Designing a minibinder for a bacterial DUF2251 domain-containing protein

This site asks a binder to satisfy a cluster of acidic side chains while also covering exposed tyrosines and other hydrophobic groups. Burying a charge without a partner is costly, so charged and greasy surfaces each need a match.

Target: MKNKMKMYIYEEEDFFPGKDTFIDSTADNENAVVFEDNEETGYFYAVERIDGLKILDALHIYNVKDVVDKDRPSTLKILWSEDESMALLSINNYYHALFDFKNKAGYCRTGFPENGSWAEVKERKLTDELLESLSK

Starting binder: MTLEEVEELKEKYKDSMEEVKLIFYNYNEEDGSSTIEIIYSFRFYDEDGEIAPLVRIKIIYLFKDGNVEIKETISPPKEVEL

This is the structural model for those sequences.
């Protein structure tokens, strides 16, 4: 069993799925992530902040057409581990995605896209078992 | 937490605090806007170790069409167990 991992909420914002949204979070060690809703699709990116933003990995979170209750605000949180090596995306208190900057791996509930800069990891699916293994 | 509360912590622990400052600049060629993002992080210590939650201040200056918009967020990160 791994040691219990504590996470810290660095960003908390309300947004409406399907409305253009850009929410970034940069940790003290300069690891950085961005949530984007481009009115069609929600994405979570790991980024490098060099001359703007360089996308290191991209995770599919949702298709706007599949979201219910879009007229109600959703609450987004971006959490970082204590050593700032991991970032979690939460929407309405449900964990949708995880970036592991140490191992250069991204996980999301859909498991997509299968390719990208960090997409060499074959198992991109975020599961409750994976989350539990981090917190133990 | 307010800016005043942050200043009180900084004065109280001025000899034992740590500060990290990150500055990012971006220019958007599509609309000619610019952003400056500044992130301050403060950690406060006493003789027994870290004594207050990490405090982060994020300031975003957006320059567009001759105007400036400022967004400022101040919070200690809230701890969550997975």
């Amino acid at each position: 069993m791994k040691n219990k991992m504590k996470m810290y909420i660095y960003e908390e914002e309300d947004f409406f799925p399907g409305k253009d949204t850009f929410i970034d979070s940069t940790a003290d060690n300069e690891n950085a992530v961005v949530f984007e809703d481009n009115e069609e699709t929600g994405y979570f990116y790991a980024v490098e902040r060099i001359d703007g933003l360089k996308i290191l990995d991209a995770l599919h979170i949702y298709n706007v057409k599949d979201v219910v209750d879009k007229d109600r605000p959703s609450t987004l949180k971006i959490l970082w581990s204590e050593d700032e090596s991991m970032a979690l995306l939460s929407i309405n208190n449900y964990y949708h995605a995880l970036f592991d900057f140490k191992n250069k791996a991204g996980y999301c509930r859909t498991g997509f896209p299968e390719n990208g800069s960090w997409a060499e990891v074959k198992e991109r699916k975020l599961t409750d078992e994976l989350l539990e293994s981090l917190s133990k | 937490m307010t800016l005043e509360e942050v200043e009180e912590l900084k004065e109280k622990y001025k000899d034992s605090m740590e500060e990290v400052k990150l500055i990012f600049y971006n220019y958007n060629e599509e609309d000619g806007s610019s952003t400056i993002e500044i992130i301050y992080s403060f950690r406060f210590y006493d003789e027994d170790g870290e004594i207050a939650p990490l405090v982060r201040i994020k300031i975003i200056y957006l320059f567009k069409d001759g105007n400036v918009e400022i967004k400022e967020t101040i919070s200690p990160p809230k701890e969550v167990e997975l």

Every structure and outcome here comes from prediction, and nothing has been measured. All substitutions are in the binder. Each mutant is made from, and compared with, the best design so far, called the template.

1. Q: Binder Glu37 forms a salt bridge with target Arg49 but lies near target Asp24, while binder Leu82 packs against target Met7, Leu88 and Tyr95. Is Glu37Ala with Leu82Phe worth making? A: Probably not; binding is predicted to fall sharply. No reliable pose emerges. The lost salt bridge or the bulkier ring could be responsible.

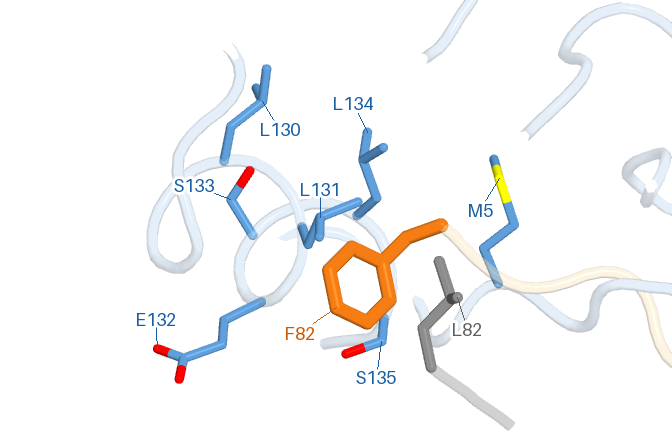
Leu82Phe overlaid on the template's pose near target Met5, Leu134 and Ser135, with the old side chain gray, the new orange and target residues blue. In every panel, a dashed line is a polar contact in that particular model; a bond that most other predictions lack is treated as absent in the text.

2. Q: Binder Arg56 touches target Tyr10, the Thr26 backbone and Asp28; binder Val80 pairs backbones with target Met7 and packs against target Ile9 and Leu79. How do Arg56Tyr and Val80Ala affect predicted binding? A: Negatively, and strongly so. The placement becomes uncertain. Tyrosine lacks the charge to pair with the aspartate and alanine offers less packing, so either may contribute.

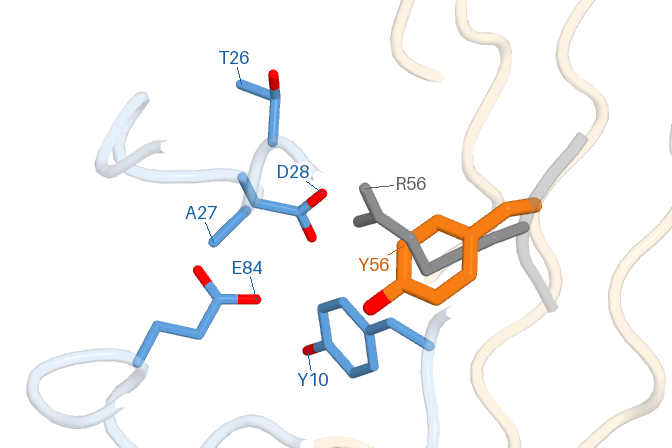
Arg56Tyr overlaid on the template's pose near target Tyr10, Thr26 and Asp28.

3. Q: Binder Pro77 rests on target Tyr10, and binder Leu82 sits in its hydrophobic patch. What binding outcome is expected for Pro77Ser with Leu82Asn? A: Likely much impaired relative to the template. The model finds no convincing complex. Both substitutions put polar groups against nonpolar surface, a plausible cost that cannot be divided between them.

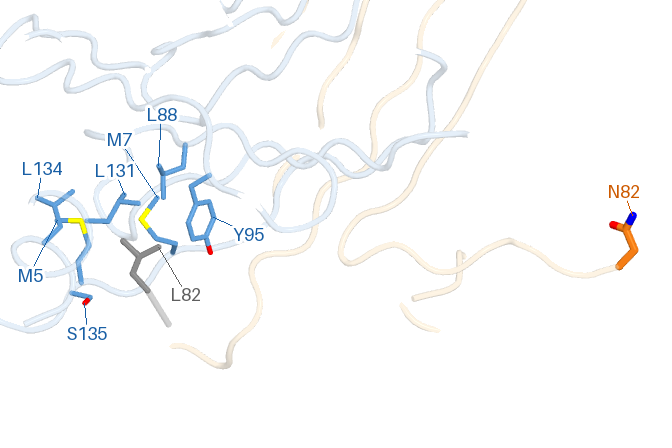
Leu82Asn overlaid on the template's pose near target Met7, Leu88 and Tyr95.

4. Q: Binder Phe24 lies against target Thr26 and Arg49. Is Phe24Glu worth trying? A: Probably not; a large loss of binding is predicted. No dependable pose remains. Glutamate could in principle pair with the arginine, but that apparently cannot replace the ring's broad packing surface.

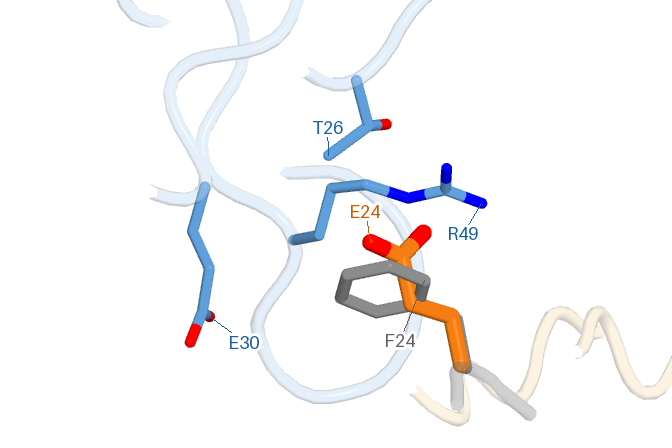
Phe24Glu overlaid on the template's pose near target Thr26, Glu30 and Arg49.

5. Q: Binder Lys58 forms salt bridges with target Glu11 and Asp24 and hydrogen-bonds to the latter's backbone. What is the predicted effect of Lys58Trp on binding? A: Strongly negative. The binder has no well-defined placement. This acidic spot probably prefers a flexible positive side chain to a bulky neutral ring.

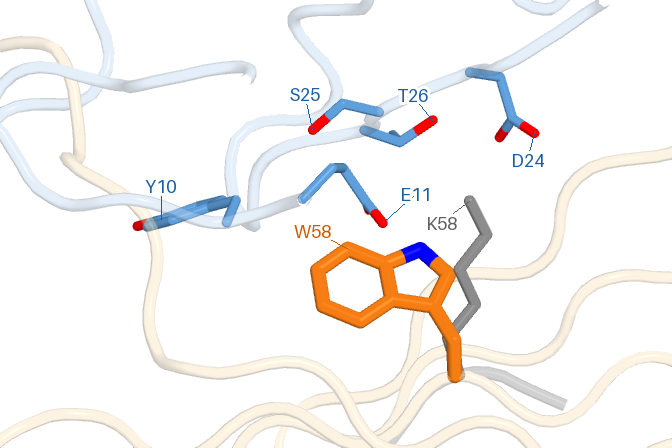
Lys58Trp overlaid on the template's pose near target Glu11 and Asp24.

6. Q: Binder Val20 packs against target Asp28, to which binder Ser41 hydrogen-bonds. How should Val20Asn with Ser41Asn compare with the template? A: Predicted binding is weaker. Both asparagines touch and hydrogen-bond to target Asp28, but its salt bridge with binder Arg56 disappears. The new neutral partners may displace a more valuable charged one.

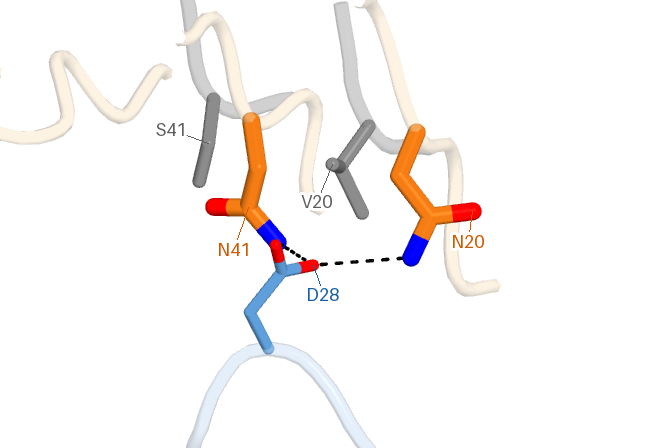
Ser41Asn and Val20Asn beside target Asp28.

7. Q: Binder Leu22 packs against target Asp28 and Glu30. Is Leu22Arg a worthwhile substitution? A: Probably not; predicted binding drops steeply. No trustworthy pose is found. Although the neighbors are acidic, leucine's compact shape may matter more here than an opposite charge.

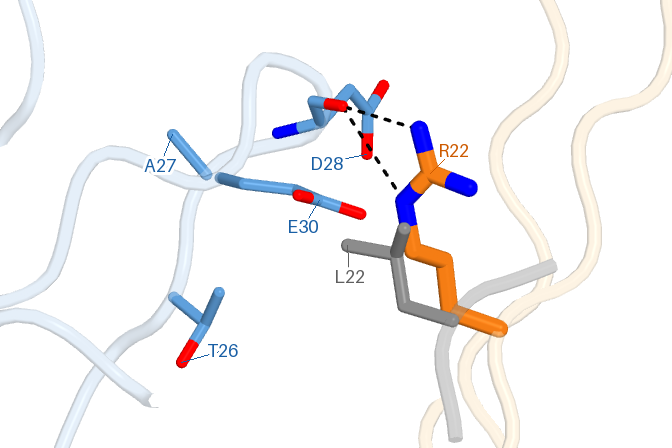
Leu22Arg near target Thr26, Asp28 and Glu30.

8. Q: Binder Ile39 touches target Thr26, and binder Leu82 contacts target Met7, Leu88 and Tyr95. What do Ile39Val and Leu82Arg do to predicted binding? A: The effect is strongly negative, with no settled pose. A charge probably suits the hydrophobic patch poorly, though valine's shorter reach could also contribute.

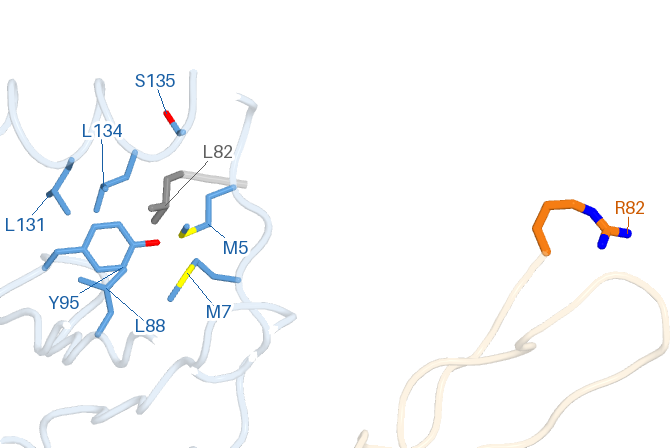
Leu82Arg overlaid on the template's pose near target Met7, Leu88 and Tyr95.

9. Q: Binder Phe24 covers target Thr26 and Arg49, while binder Lys58 pairs with target Glu11 and Asp24. What is expected of Phe24Leu with Lys58Glu? A: Binding is likely far poorer than the template's. The complex cannot be modelled reliably. Removing the ring and placing an acid among acids are both plausible causes.

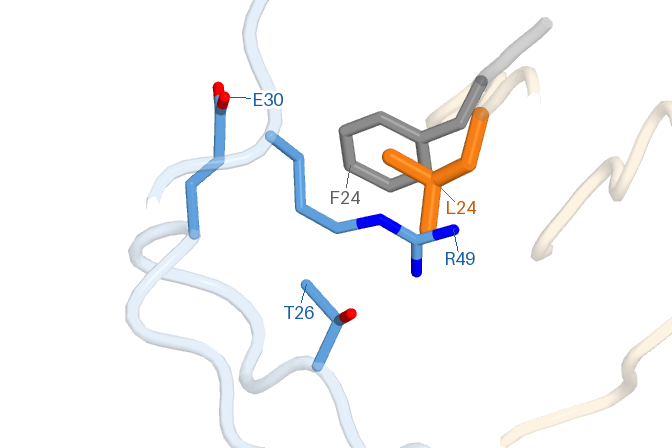
Phe24Leu overlaid on the template's pose near target Thr26, Glu30 and Arg49.

10. Q: Binder Ser41 hydrogen-bonds to target Asp28, and binder Ile60 only grazes target Asp24. Is Ser41Asp with Ile60Thr worth it? A: Probably not; a major fall in binding is predicted. The pose is unresolved. Repulsion between aspartates is a reasonable suspect, but the threonine's share is unknown.

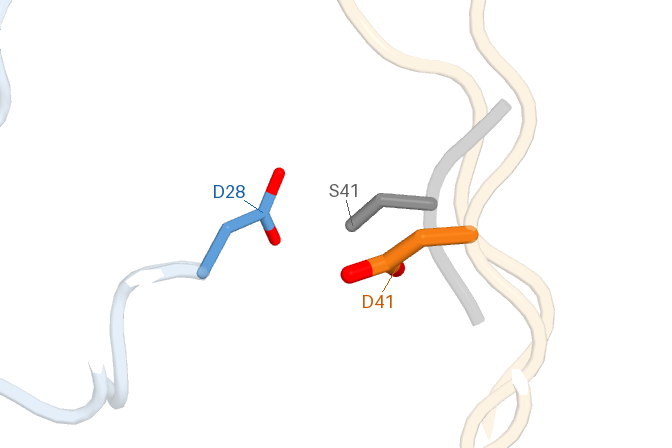
Ser41Asp overlaid on the template's pose beside target Asp28.

11. Q: Binder Phe24 packs against target Thr26 and Arg49. What is the predicted effect of Phe24Met? A: Negative, by a wide margin. No credible pose results. Together with the glutamate and leucine mutants, this suggests that the position needs a flat aromatic face and that hydrophobicity alone is insufficient.

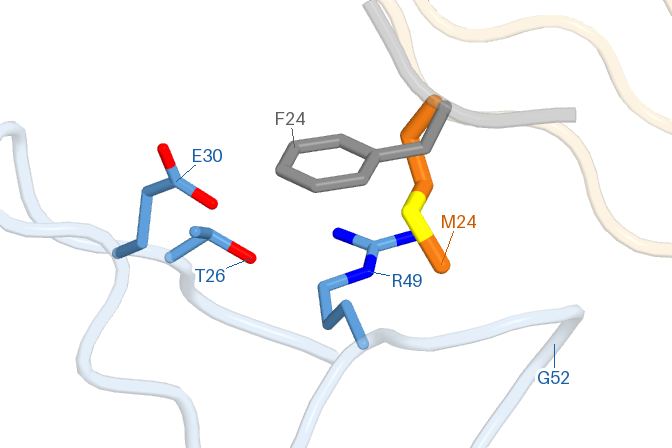
Phe24Met overlaid on the template's pose near target Thr26, Arg49 and Gly52.

12. Q: Binder Arg56 packs on target Tyr10, hydrogen-bonds to the target's Thr26 backbone and pairs with target Asp28. What binding outcome is expected for Arg56Leu? A: Likely severely impaired relative to the template. The binder's position is left uncertain. Leucine, like tyrosine earlier, cannot reproduce arginine's combination of charge and hydrogen bonding, which probably explains the loss.

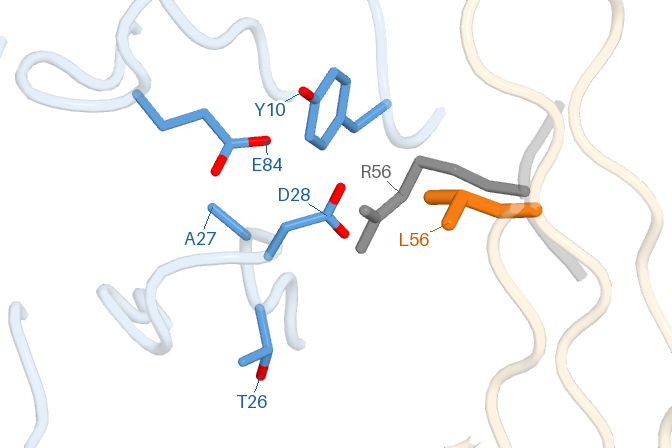
Arg56Leu overlaid on the template's pose near target Tyr10, Thr26 and Asp28.

13. Q: Binder Pro77, in a loop, touches target Tyr10. Is Pro77Leu worth making? A: Probably, yes. A large gain in binding is predicted, and this mutant becomes the template. Leucine reaches both target Tyr8 and Tyr10, likely covering the rings better. Elsewhere, binder Glu50 gains a salt bridge with target Lys6, and both it and binder Ile51 approach target Glu82. Binder Ile39 leaves target Thr26, and binder Lys58 loses its bonds to target Asp24, so those contacts appear dispensable.

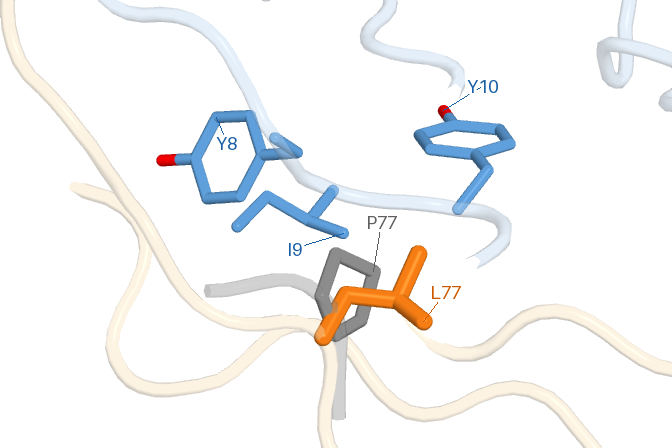
Pro77Leu beside target Tyr8, Ile9 and Tyr10.

14. Q: Neither binder Tyr27 nor binder Asn67 keeps steady contact with the target. What effect do Tyr27Lys and Asn67Lys have on predicted binding? A: Positive. Both join Leu77 in the new template. Neither lysine makes a lasting contact, so the contacts do not explain the gain. Added positive charge may help with an acidic target, but neither substitution is tested alone.

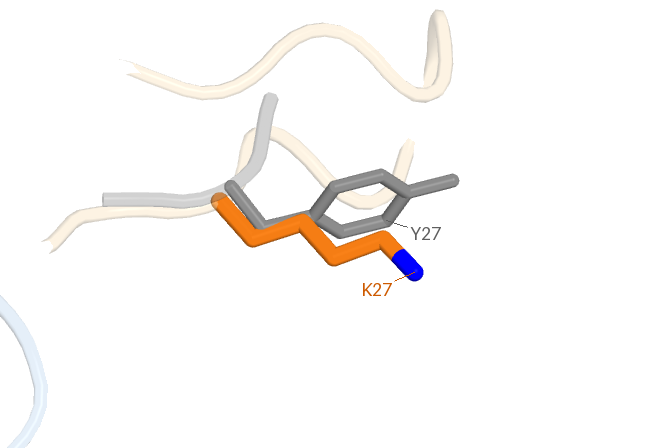
Tyr27Lys, with no target residue close enough to be drawn.

15. Q: Binder Asn26 just brushes target Arg49 and Gly52, and binder Glu81 packs against target Lys4. What is expected of Asn26Glu with Glu81Asp? A: Binding is likely comparable to that of the template, which is retained. Binder Glu26 forms a salt bridge with target Arg49 and binder Asp81 still touches target Lys4, but binder Leu82 loses target Met7. The gain and loss may cancel.

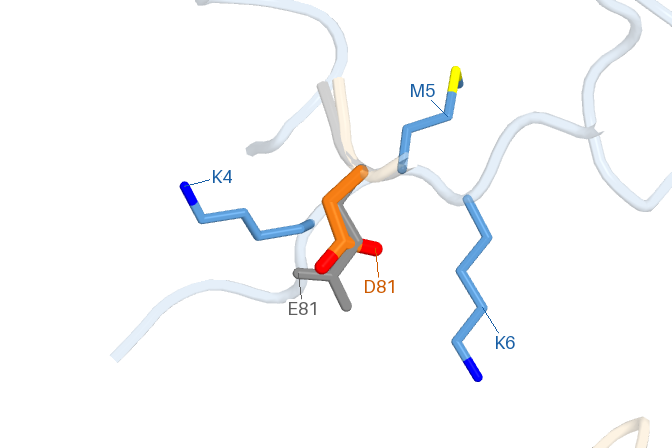
Glu81Asp near target Lys4, Met5 and Lys6.

16. Q: Binder Ile51 touches target Tyr8 and Glu82, and binder Leu54 touches the same tyrosine. Is Ile51Leu with Leu54Phe worth it? A: Not for binding; little change is expected, and the template stays. Phenylalanine spans target Tyr8 and Tyr10, while the new leucine keeps only target Tyr8. Binder Arg43 also loses its hydrogen bond to the target's Glu82 backbone, perhaps offsetting the extra packing.

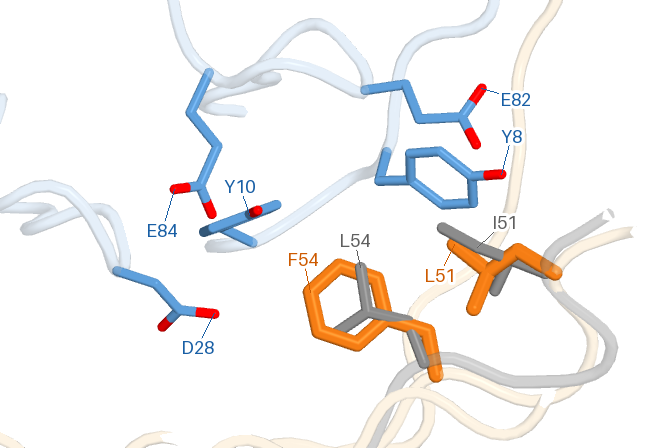
Leu54Phe and Ile51Leu near target Tyr8, Tyr10 and Glu82.

The best design is mutant 14, carrying Pro77Leu, Tyr27Lys and Asn67Lys. It has a confidently modelled interface and is predicted to bind far better than the starting binder.

Final binder: MTLEEVEELKEKYKDSMEEVKLIFYNKNEEDGSSTIEIIYSFRFYDEDGEIAPLVRIKIIYLFKDGKVEIKETISPLKEVEL

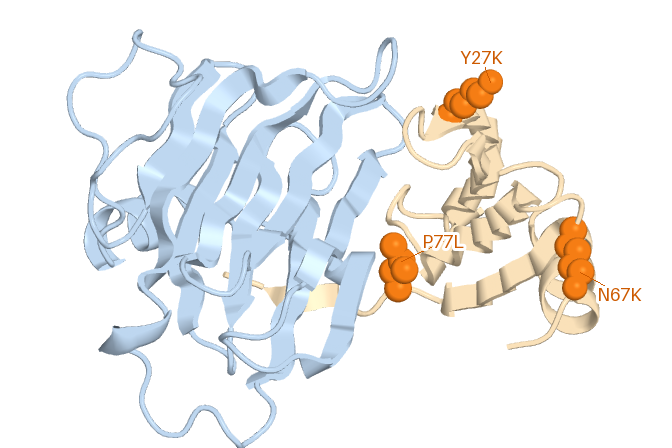
The final complex, with the target pale blue, the binder pale orange and side chains that differ from the start shown as orange spheres.

What does this target want? The predictions favor a binder whose Lys78, Val80 and Leu82 pair backbones with target Ile9, Met7 and Met5, with leucine at binder position 77 covering target Tyr8 and Tyr10. They also favor keeping Leu82 in the hydrophobic patch around target Leu88 and Tyr95, although it was only changed alongside other substitutions.

Across the binder's sheet, they favor positive Arg56 and Lys58 facing target Asp28 and Glu11, aromatic Phe24 over target Thr26 and Arg49, compact nonpolar Leu22, and small Val20 and Ser41 beside target Asp28. The lysines at binder positions 27 and 67 are favored as a pair. The predictions discourage removing the interface's key positive charges, crowding target Asp28, setting acid against acid, and trading close packing for a charge that merely looks complementary.